Q: The target is small ribosomal subunit protein bS6 from the Patescibacteria group.

Target sequence: MAKEKWTYRLIFELDPSFKTEDCESVFDGIKFFGKGFGITFDKPESMGTKELAYEINGFNRAGFWVMRFLLDKKKSFDAFNVFLNREKKIIRYLILKI

Starting nanobody sequence: QVQLVESGGGLVRTGGSLRLSCAASGSDAIILLAKWYRQAPGLQREWIATINVYGRPKYASSVEGRFTGSRENEETVYLYLNNLEPEDTAVYYCEVALLFEKENYWGQGTQVTVSS

This is the structural model for those sequences.
Amino acid sequence: MAKEKWTYRLIFELDPSFKTEDCESVFDGIKFFGKGFGITFDKPESMGTKELAYEINGFNRAGFWVMRFLLDKKKSFDAFNVFLNREKKIIRYLILKI
Amino acid sequence: QVQLVESGGGLVRTGGSLRLSCAASGSDAIILLAKWYRQAPGLQREWIATINVYGRPKYASSVEGRFTGSRENEETVYLYLNNLEPEDTAVYYCEVALLFEKENYWGQGTQVTVSS
């Protein structure tokens, strides 16, 4: 039977002053609660600290991170979006289909 | 509003044991990361243990093998202090990162005093 999953990229932005373990706690939260929605994440990858085009929540720079994940083609990640929108440690996020 | 409640400190003899508790009160509180620190008089605050959302601990080398961190549930973590020595005398602090909260929360500290 053909695989019925899509690959997605979660791009998200964190306080650029976060230390490694602060960032890891956010990654763990994403993985821990994403698993409850049937989502499995790859290792987080840093895209470095970048200047923002405009100020967001008092930040004009942010640490950029990527986590790839798989989800069934027919499954919605709306519930996961609700989780991500509630997480105040995340400045901004974007989910892109690959 | 979330409140962080620390407890379990006290006076104990050398070789004794204590259990410190760090509990986040609030209807939906979930600890993503708990960090334990201690500060002896005249010294800098020292990180001693971290407990993640899965309940997996990490320790500073100074306490590894003697202290054990654990997660009781979503809102409570413990730090077991075993084989205590007078140099373990300090105020012990818990700092937590909570799910859905921007800021970390700190306890007021609990005194541990180890007598010879």

A: All the structures and binding effects discussed here are computed, not measured.

Q: The first step is Phe100Tyr, numbering sequentially along each chain. In CDR3, Phe100 rests against the target's Phe83, Arg86 and Glu87, with a backbone hydrogen bond to Glu87. Which way does predicted affinity move?

A: Sharply downward, so the starting design remains the running best. The variant has no reliable pose, and the contacts don't explain why one added hydroxyl costs so much in this sequence.

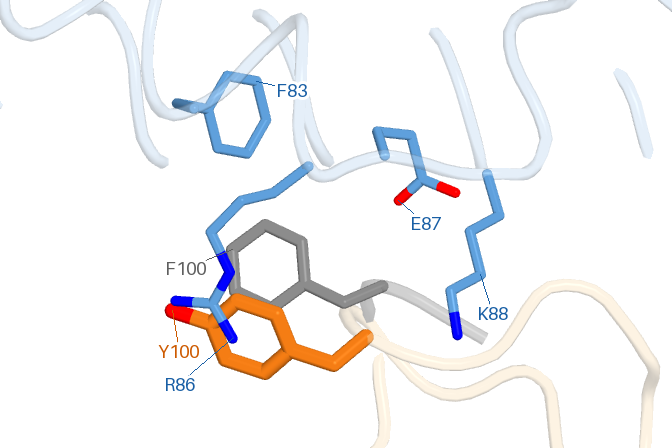
Phe100Tyr overlaid on the earlier pose, with the old side chain gray, the new one orange, and target Phe83, Arg86, Glu87 and Lys88 blue. Dashes in these pictures mark polar contacts in a single prediction; only those that persist from model to model count as bonds in the text.

Q: Leu98 in CDR3 makes a backbone hydrogen bond to target Lys89. Does Leu98Glu weaken or strengthen the association?

A: It is predicted to weaken it greatly, leaving no dependable pose. Glutamate might seem a good partner for lysine, but the bond uses the backbone, and leucine may help hold the loop in shape.

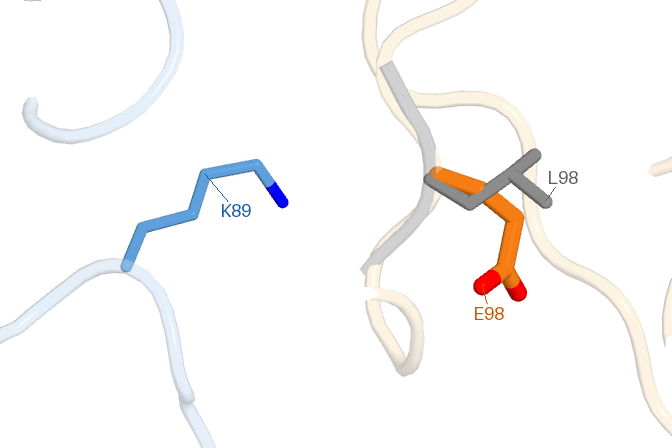
Leu98Glu overlaid on the earlier pose, beside target Lys89.

Q: Lys35 in CDR1 lies against target Glu21 and forms salt bridges with it and Asp22. What is the effect of Lys35Met on binding?

A: Negative, by the prediction. Methionine makes no lasting contact with the target, probably because it lacks the charge to pair with this acidic patch.

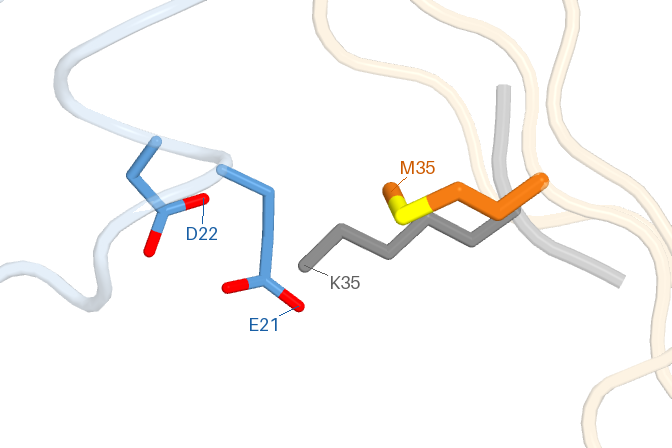
Lys35Met with target Glu21 and Asp22.

Q: Leu32 in CDR1 only grazes target Ser25, Gly29, Phe33, Glu87 and Lys89, while Thr50 in CDR2 brushes Glu21. After Leu32Tyr and Thr50Asn together, how well does the nanobody bind?

A: Far less well than before, as modelled. No convincing pose emerges. Tyrosine may crowd the target's helix, but the two mutations' effects can't be separated.

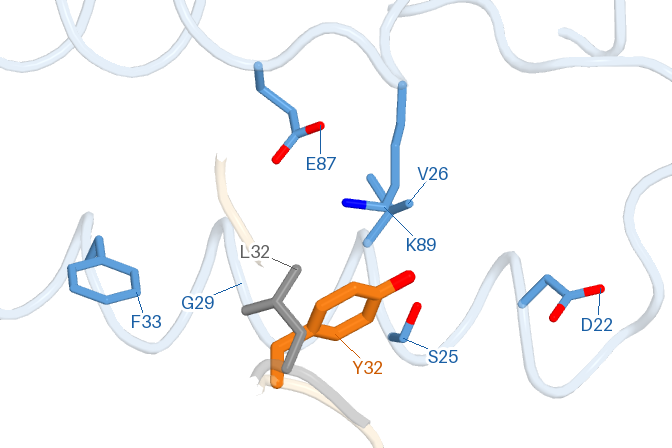
Leu32Tyr overlaid on the earlier pose, near target residues including Ser25, Gly29 and Phe33.

Q: Glu101 in CDR3 has a backbone hydrogen bond to target Lys89. Where does affinity go with Glu101Gly?

A: Steeply downward in the prediction, and the binder's placement becomes uncertain. Glycine can still form backbone bonds, but its flexibility may loosen the loop that presents them.

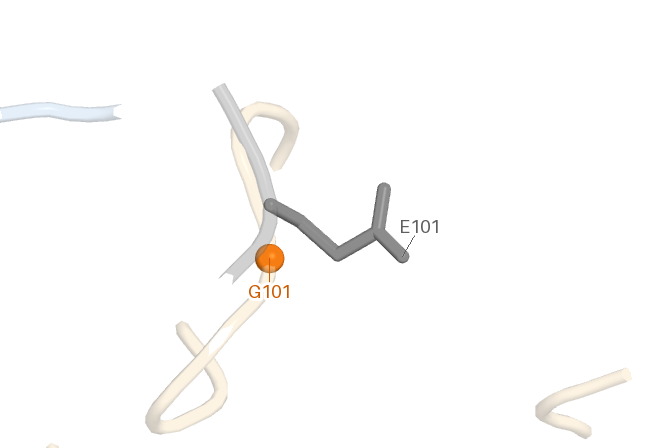
Glu101Gly, with no target residue near enough to draw.

Q: Does Leu32His alone weaken or strengthen binding, given that leucine's light touch around target Ser25 and Gly29?

A: It weakens predicted binding greatly, again without a trustworthy pose. Both variants with a ring here fare badly, which suggests that even a lightly touching residue can have little room to change.

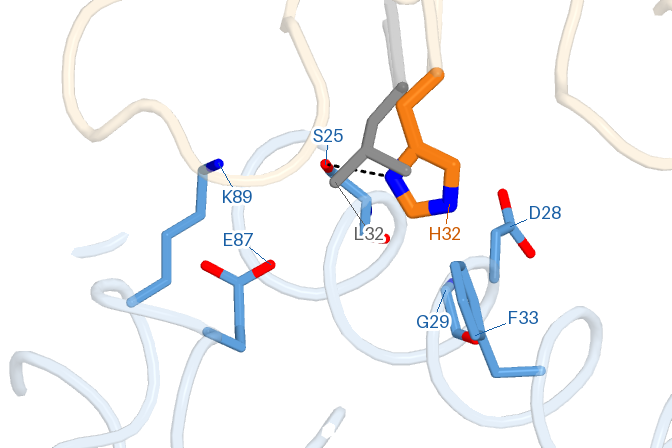
Leu32His among target Ser25, Asp28, Gly29, Phe33, Glu87 and Lys89.

Q: Leu99 in CDR3 sits against target Phe33 and Phe83. What is the effect of Leu99Met?

A: Positive, as computed, and it joins the running best. Methionine keeps the contact with Phe83 but not Phe33, and binder Phe100 stops pressing on target Glu87. An unbranched, flexible chain may fit this hydrophobic spot more easily, though the contacts alone don't explain the gain.

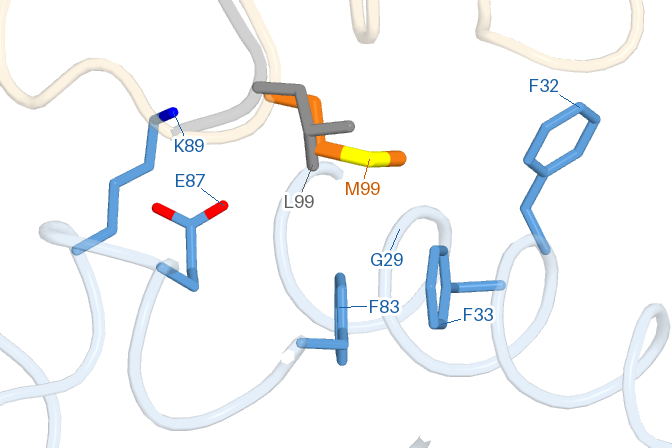
Leu99Met with target residues including Gly29, Phe33 and Phe83.

Q: Beside Met99, Phe100 touches target Phe83 and Arg86 and keeps its backbone bond to Glu87. How well does this design bind after Phe100Tyr?

A: It is expected to bind about as well as before, so the running best keeps phenylalanine. Tyrosine makes the same contacts. The mutation that is so costly beside Leu99 is tolerated beside Met99, perhaps because methionine lets the loop adjust.

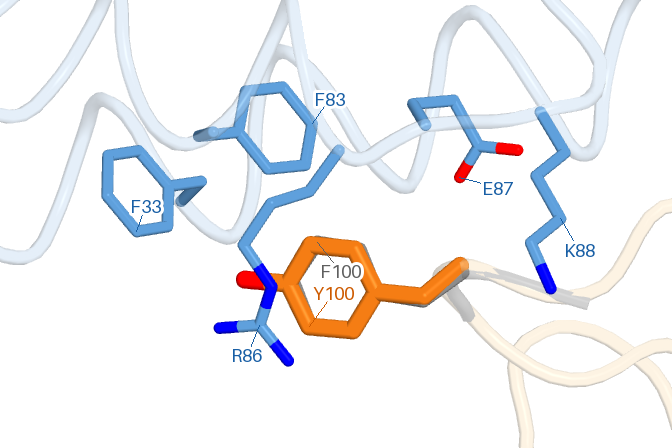
Phe100Tyr with target Phe33, Phe83, Arg86, Glu87 and Lys88.

Q: Asn52 in CDR2 just reaches the target's Asp28, and Phe100 still meets target Phe83, Arg86 and Glu87. Which way does affinity move with Asn52Lys plus Phe100His?

A: Hardly anywhere in the prediction, and neither is kept. Lys52 forms a salt bridge with target Glu24, while His100 retains the old contacts and adds hydrogen bonds to Arg86 and Glu87. Packing shifts elsewhere, and binder Leu98 and Glu101 lose their backbone bonds to target Lys89, so gains and losses may cancel.

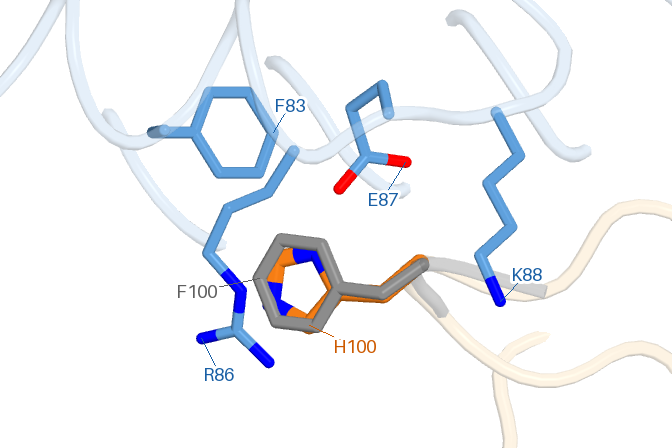
Phe100His with target Phe83, Arg86, Glu87 and Lys88.

Q: Tyr54 in CDR2 leans on the target's Asp28 and Phe32. Does Tyr54Phe weaken or strengthen the association?

A: It strengthens the modelled association and is carried forward. Phenylalanine keeps both contacts and adds target Lys31. Without the hydroxyl, the ring probably settles better against Phe32 and the hydrocarbon part of that lysine.

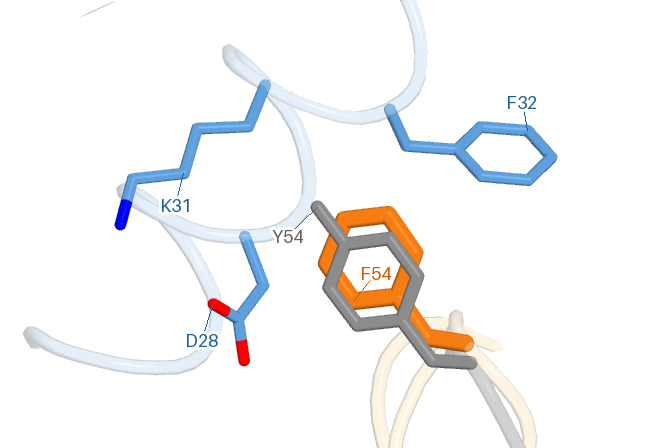
Tyr54Phe with target Asp28, Lys31 and Phe32.

Q: Lys102 in CDR3 skims target Phe59 and Lys88. What does Lys102Arg do to binding?

A: Neutral is the prediction, so lysine stays. Arginine also brushes target Asn57 and Lys89, but all these contacts are faint, and the charge is unchanged.

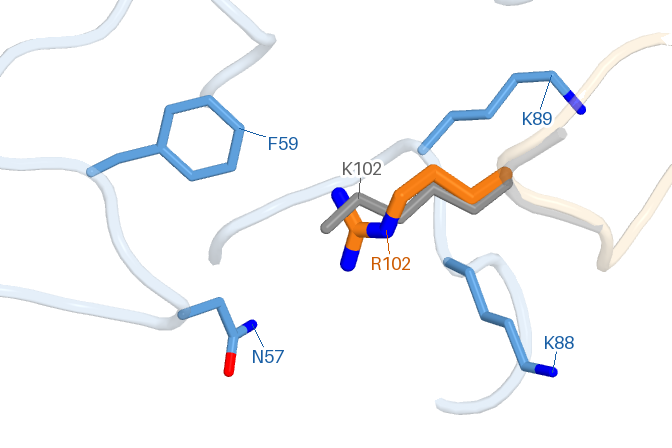
Lys102Arg with target Asn57, Phe59, Lys88 and Lys89.

Q: Leu33 in CDR1 fits against target Glu21 and Ser25, and Glu101 has its backbone bond to target Lys89. After Leu33Phe and Glu101Ser, how well does the nanobody bind?

A: Much less well, according to the prediction. The new phenylalanine touches Ser25 but not Glu21, serine preserves the backbone bond, and binder Lys102 now rests on target Lys88. The ring may fit poorly or serine may unsettle the loop, but neither mutation is isolated.

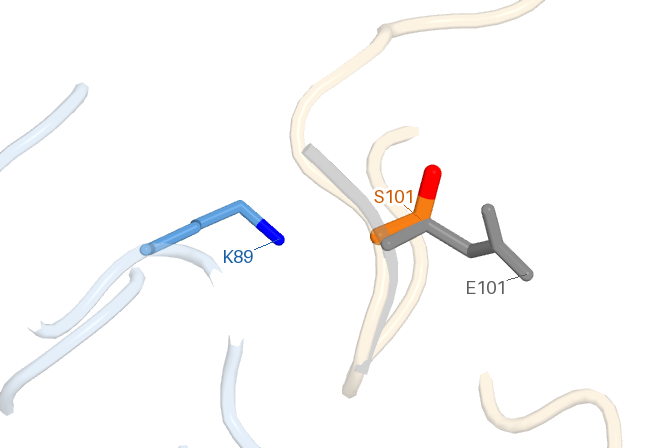
Glu101Ser with target Lys89.

Q: In the running best, Lys35 has a salt bridge to target Glu21. Which direction does affinity take with Lys35Arg?

A: Predicted affinity stays about level, and lysine remains. Arginine bridges to both Glu21 and Asp22. Taken with the methionine result, this suggests that positive charge matters more than which residue supplies it.

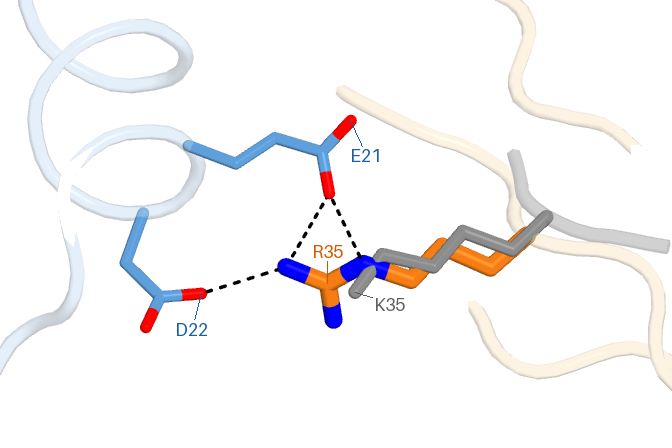
Lys35Arg with target Glu21 and Asp22.

Q: The binder's own Asp28, in CDR1, forms a salt bridge with target Arg86. Does Asp28Gly weaken or strengthen binding?

A: Neither, as computed, and the running best is unchanged. Glycine has no stable target contact. The lost bridge may be worth little, as is common when water competes for charged groups.

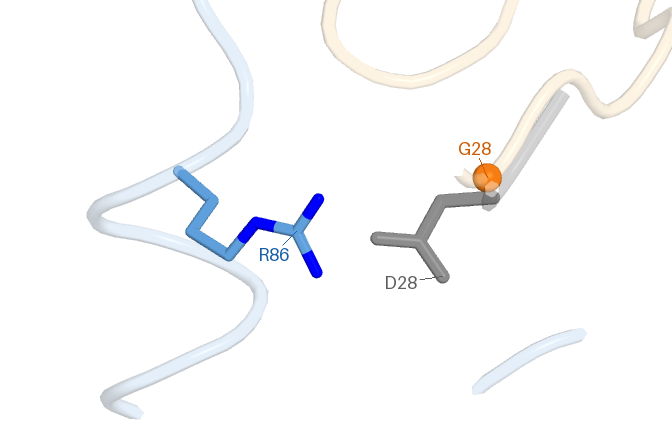
Binder mutation Asp28Gly with target Arg86.

Q: Ala97 in CDR3 has no persistent target contact, while Phe100 lies against target Phe83, Arg86 and Glu87. What is the effect of Ala97Ile with Phe100Tyr?

A: Positive in the prediction, and both enter the running best. Ile97 reaches target Ser25, which now meets binder Leu32 instead of Leu33. Tyr100 keeps Phe83, Arg86 and the backbone bond to Glu87. Isoleucine may fill a gap, but neither mutation appears alone in this background, so the credit belongs to the pair.

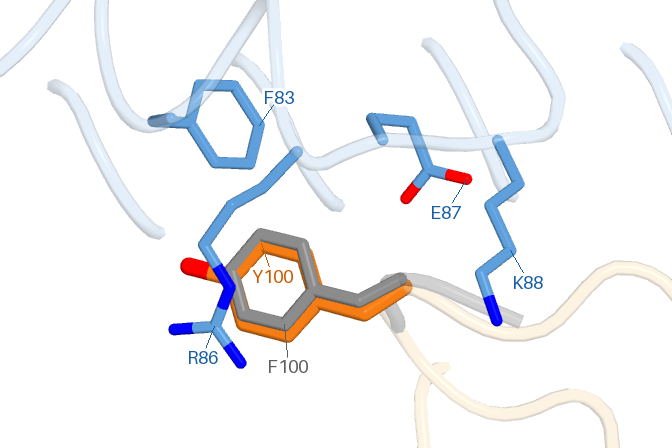
Phe100Tyr with target Phe83, Arg86, Glu87 and Lys88.

Q: Leu33 now rests on target Glu21, and Tyr100 has the contacts just described. How well does the design bind after Leu33Phe and Tyr100Ile?

A: It is predicted to bind far less well, with no settled pose. Both steps containing Leu33Phe do badly, hinting that the ring is too bulky, though each includes a second mutation that could be responsible.

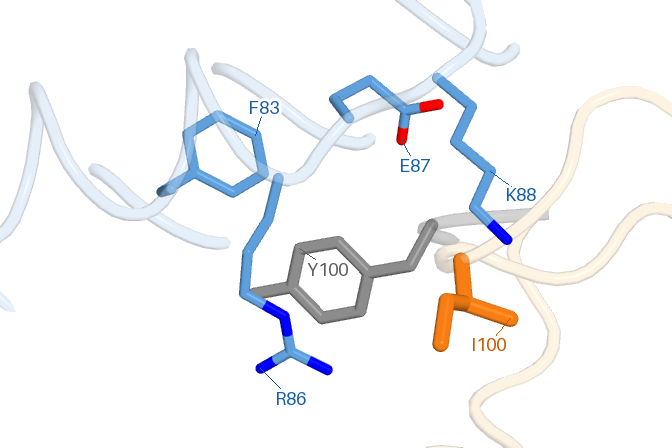
Tyr100Ile overlaid on the earlier pose, with target Phe83, Arg86, Glu87 and Lys88.

Q: Ile30 in CDR1 touches target Phe32. Which way does affinity move with Ile30Tyr?

A: Downward, as modelled. Tyrosine still touches Phe32, but the binder's framework residue Glu74 loses its contact there, and Met99 loses target Gly29. The larger side chain may nudge the surrounding interface apart.

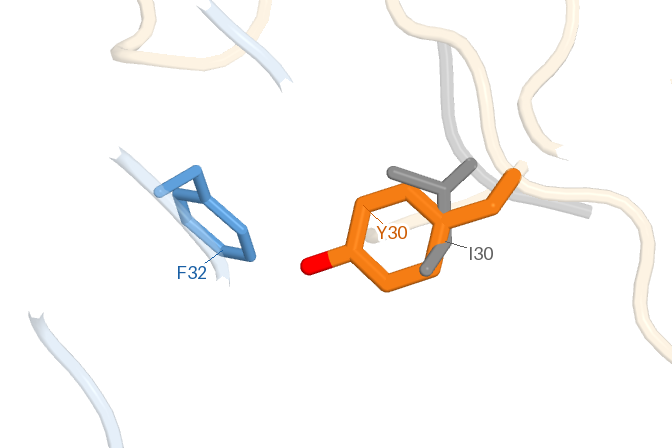
Ile30Tyr with target Phe32.

Q: Tyr100 lies against target Phe83 and Arg86, with its backbone bonded to Glu87. Does Tyr100Gly weaken or strengthen the association?

A: It weakens the predicted association. The backbone bond survives, but the ring's packing is gone. Binder Ile30 gains target Phe33, Met99 trades target Gly29 for Arg86, and Glu74 loses target Phe32. These shifts apparently can't make up for the ring.

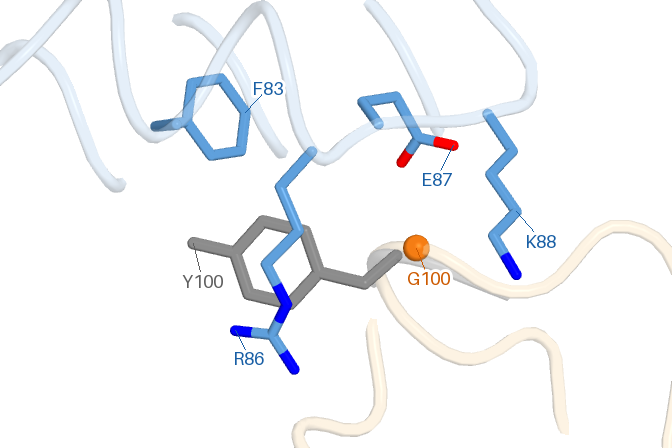
Tyr100Gly with target Phe83, Arg86, Glu87 and Lys88.

Q: Which design is the best overall?

A: The one carrying Tyr54Phe, Ala97Ile, Leu99Met and Phe100Tyr. It is predicted to bind far better than the start, and its interface is modelled with confidence.

Its sequence: QVQLVESGGGLVRTGGSLRLSCAASGSDAIILLAKWYRQAPGLQREWIATINVFGRPKYASSVEGRFTGSRENEETVYLYLNNLEPEDTAVYYCEVILMYEKENYWGQGTQVTVSS

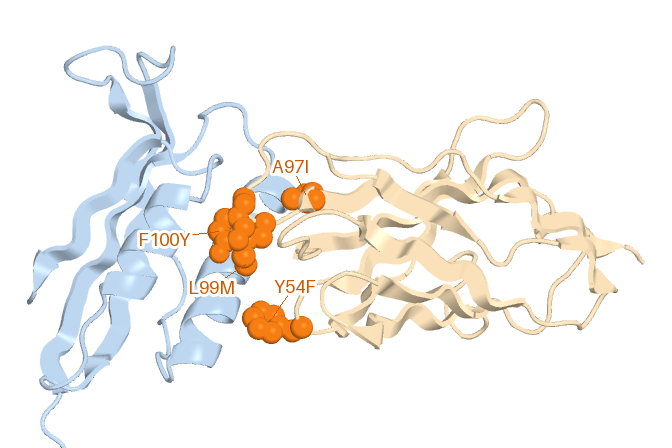
The whole final complex, with the target pale blue, the binder pale orange and the side chains that differ from the start as orange spheres.

Q: What does this target want from a binder?

A: The predictions favor hydrophobic side chains fitted to its helices: Phe54 against target Asp28, Lys31 and Phe32, Val53 and Ile30 also at Phe32, and Met99 against target Gly29 and Phe83. They also favor Ile97 at target Ser25, paired with Tyr100. Binder position 100 seems to need a ring against target Phe83 and Arg86, although which ring works depends on its neighbours.

On the polar side, they favor lysine or arginine at binder position 35, facing target Glu21, and a CDR3 backbone that hydrogen-bonds to target Glu87 and Lys89. Extra salt bridges elsewhere bring no clear benefit.

In the binder, they disfavor rings at 30 and 32 and possibly 33, loss of the charge at 35, glutamate at 98, and glycine at 100 or 101.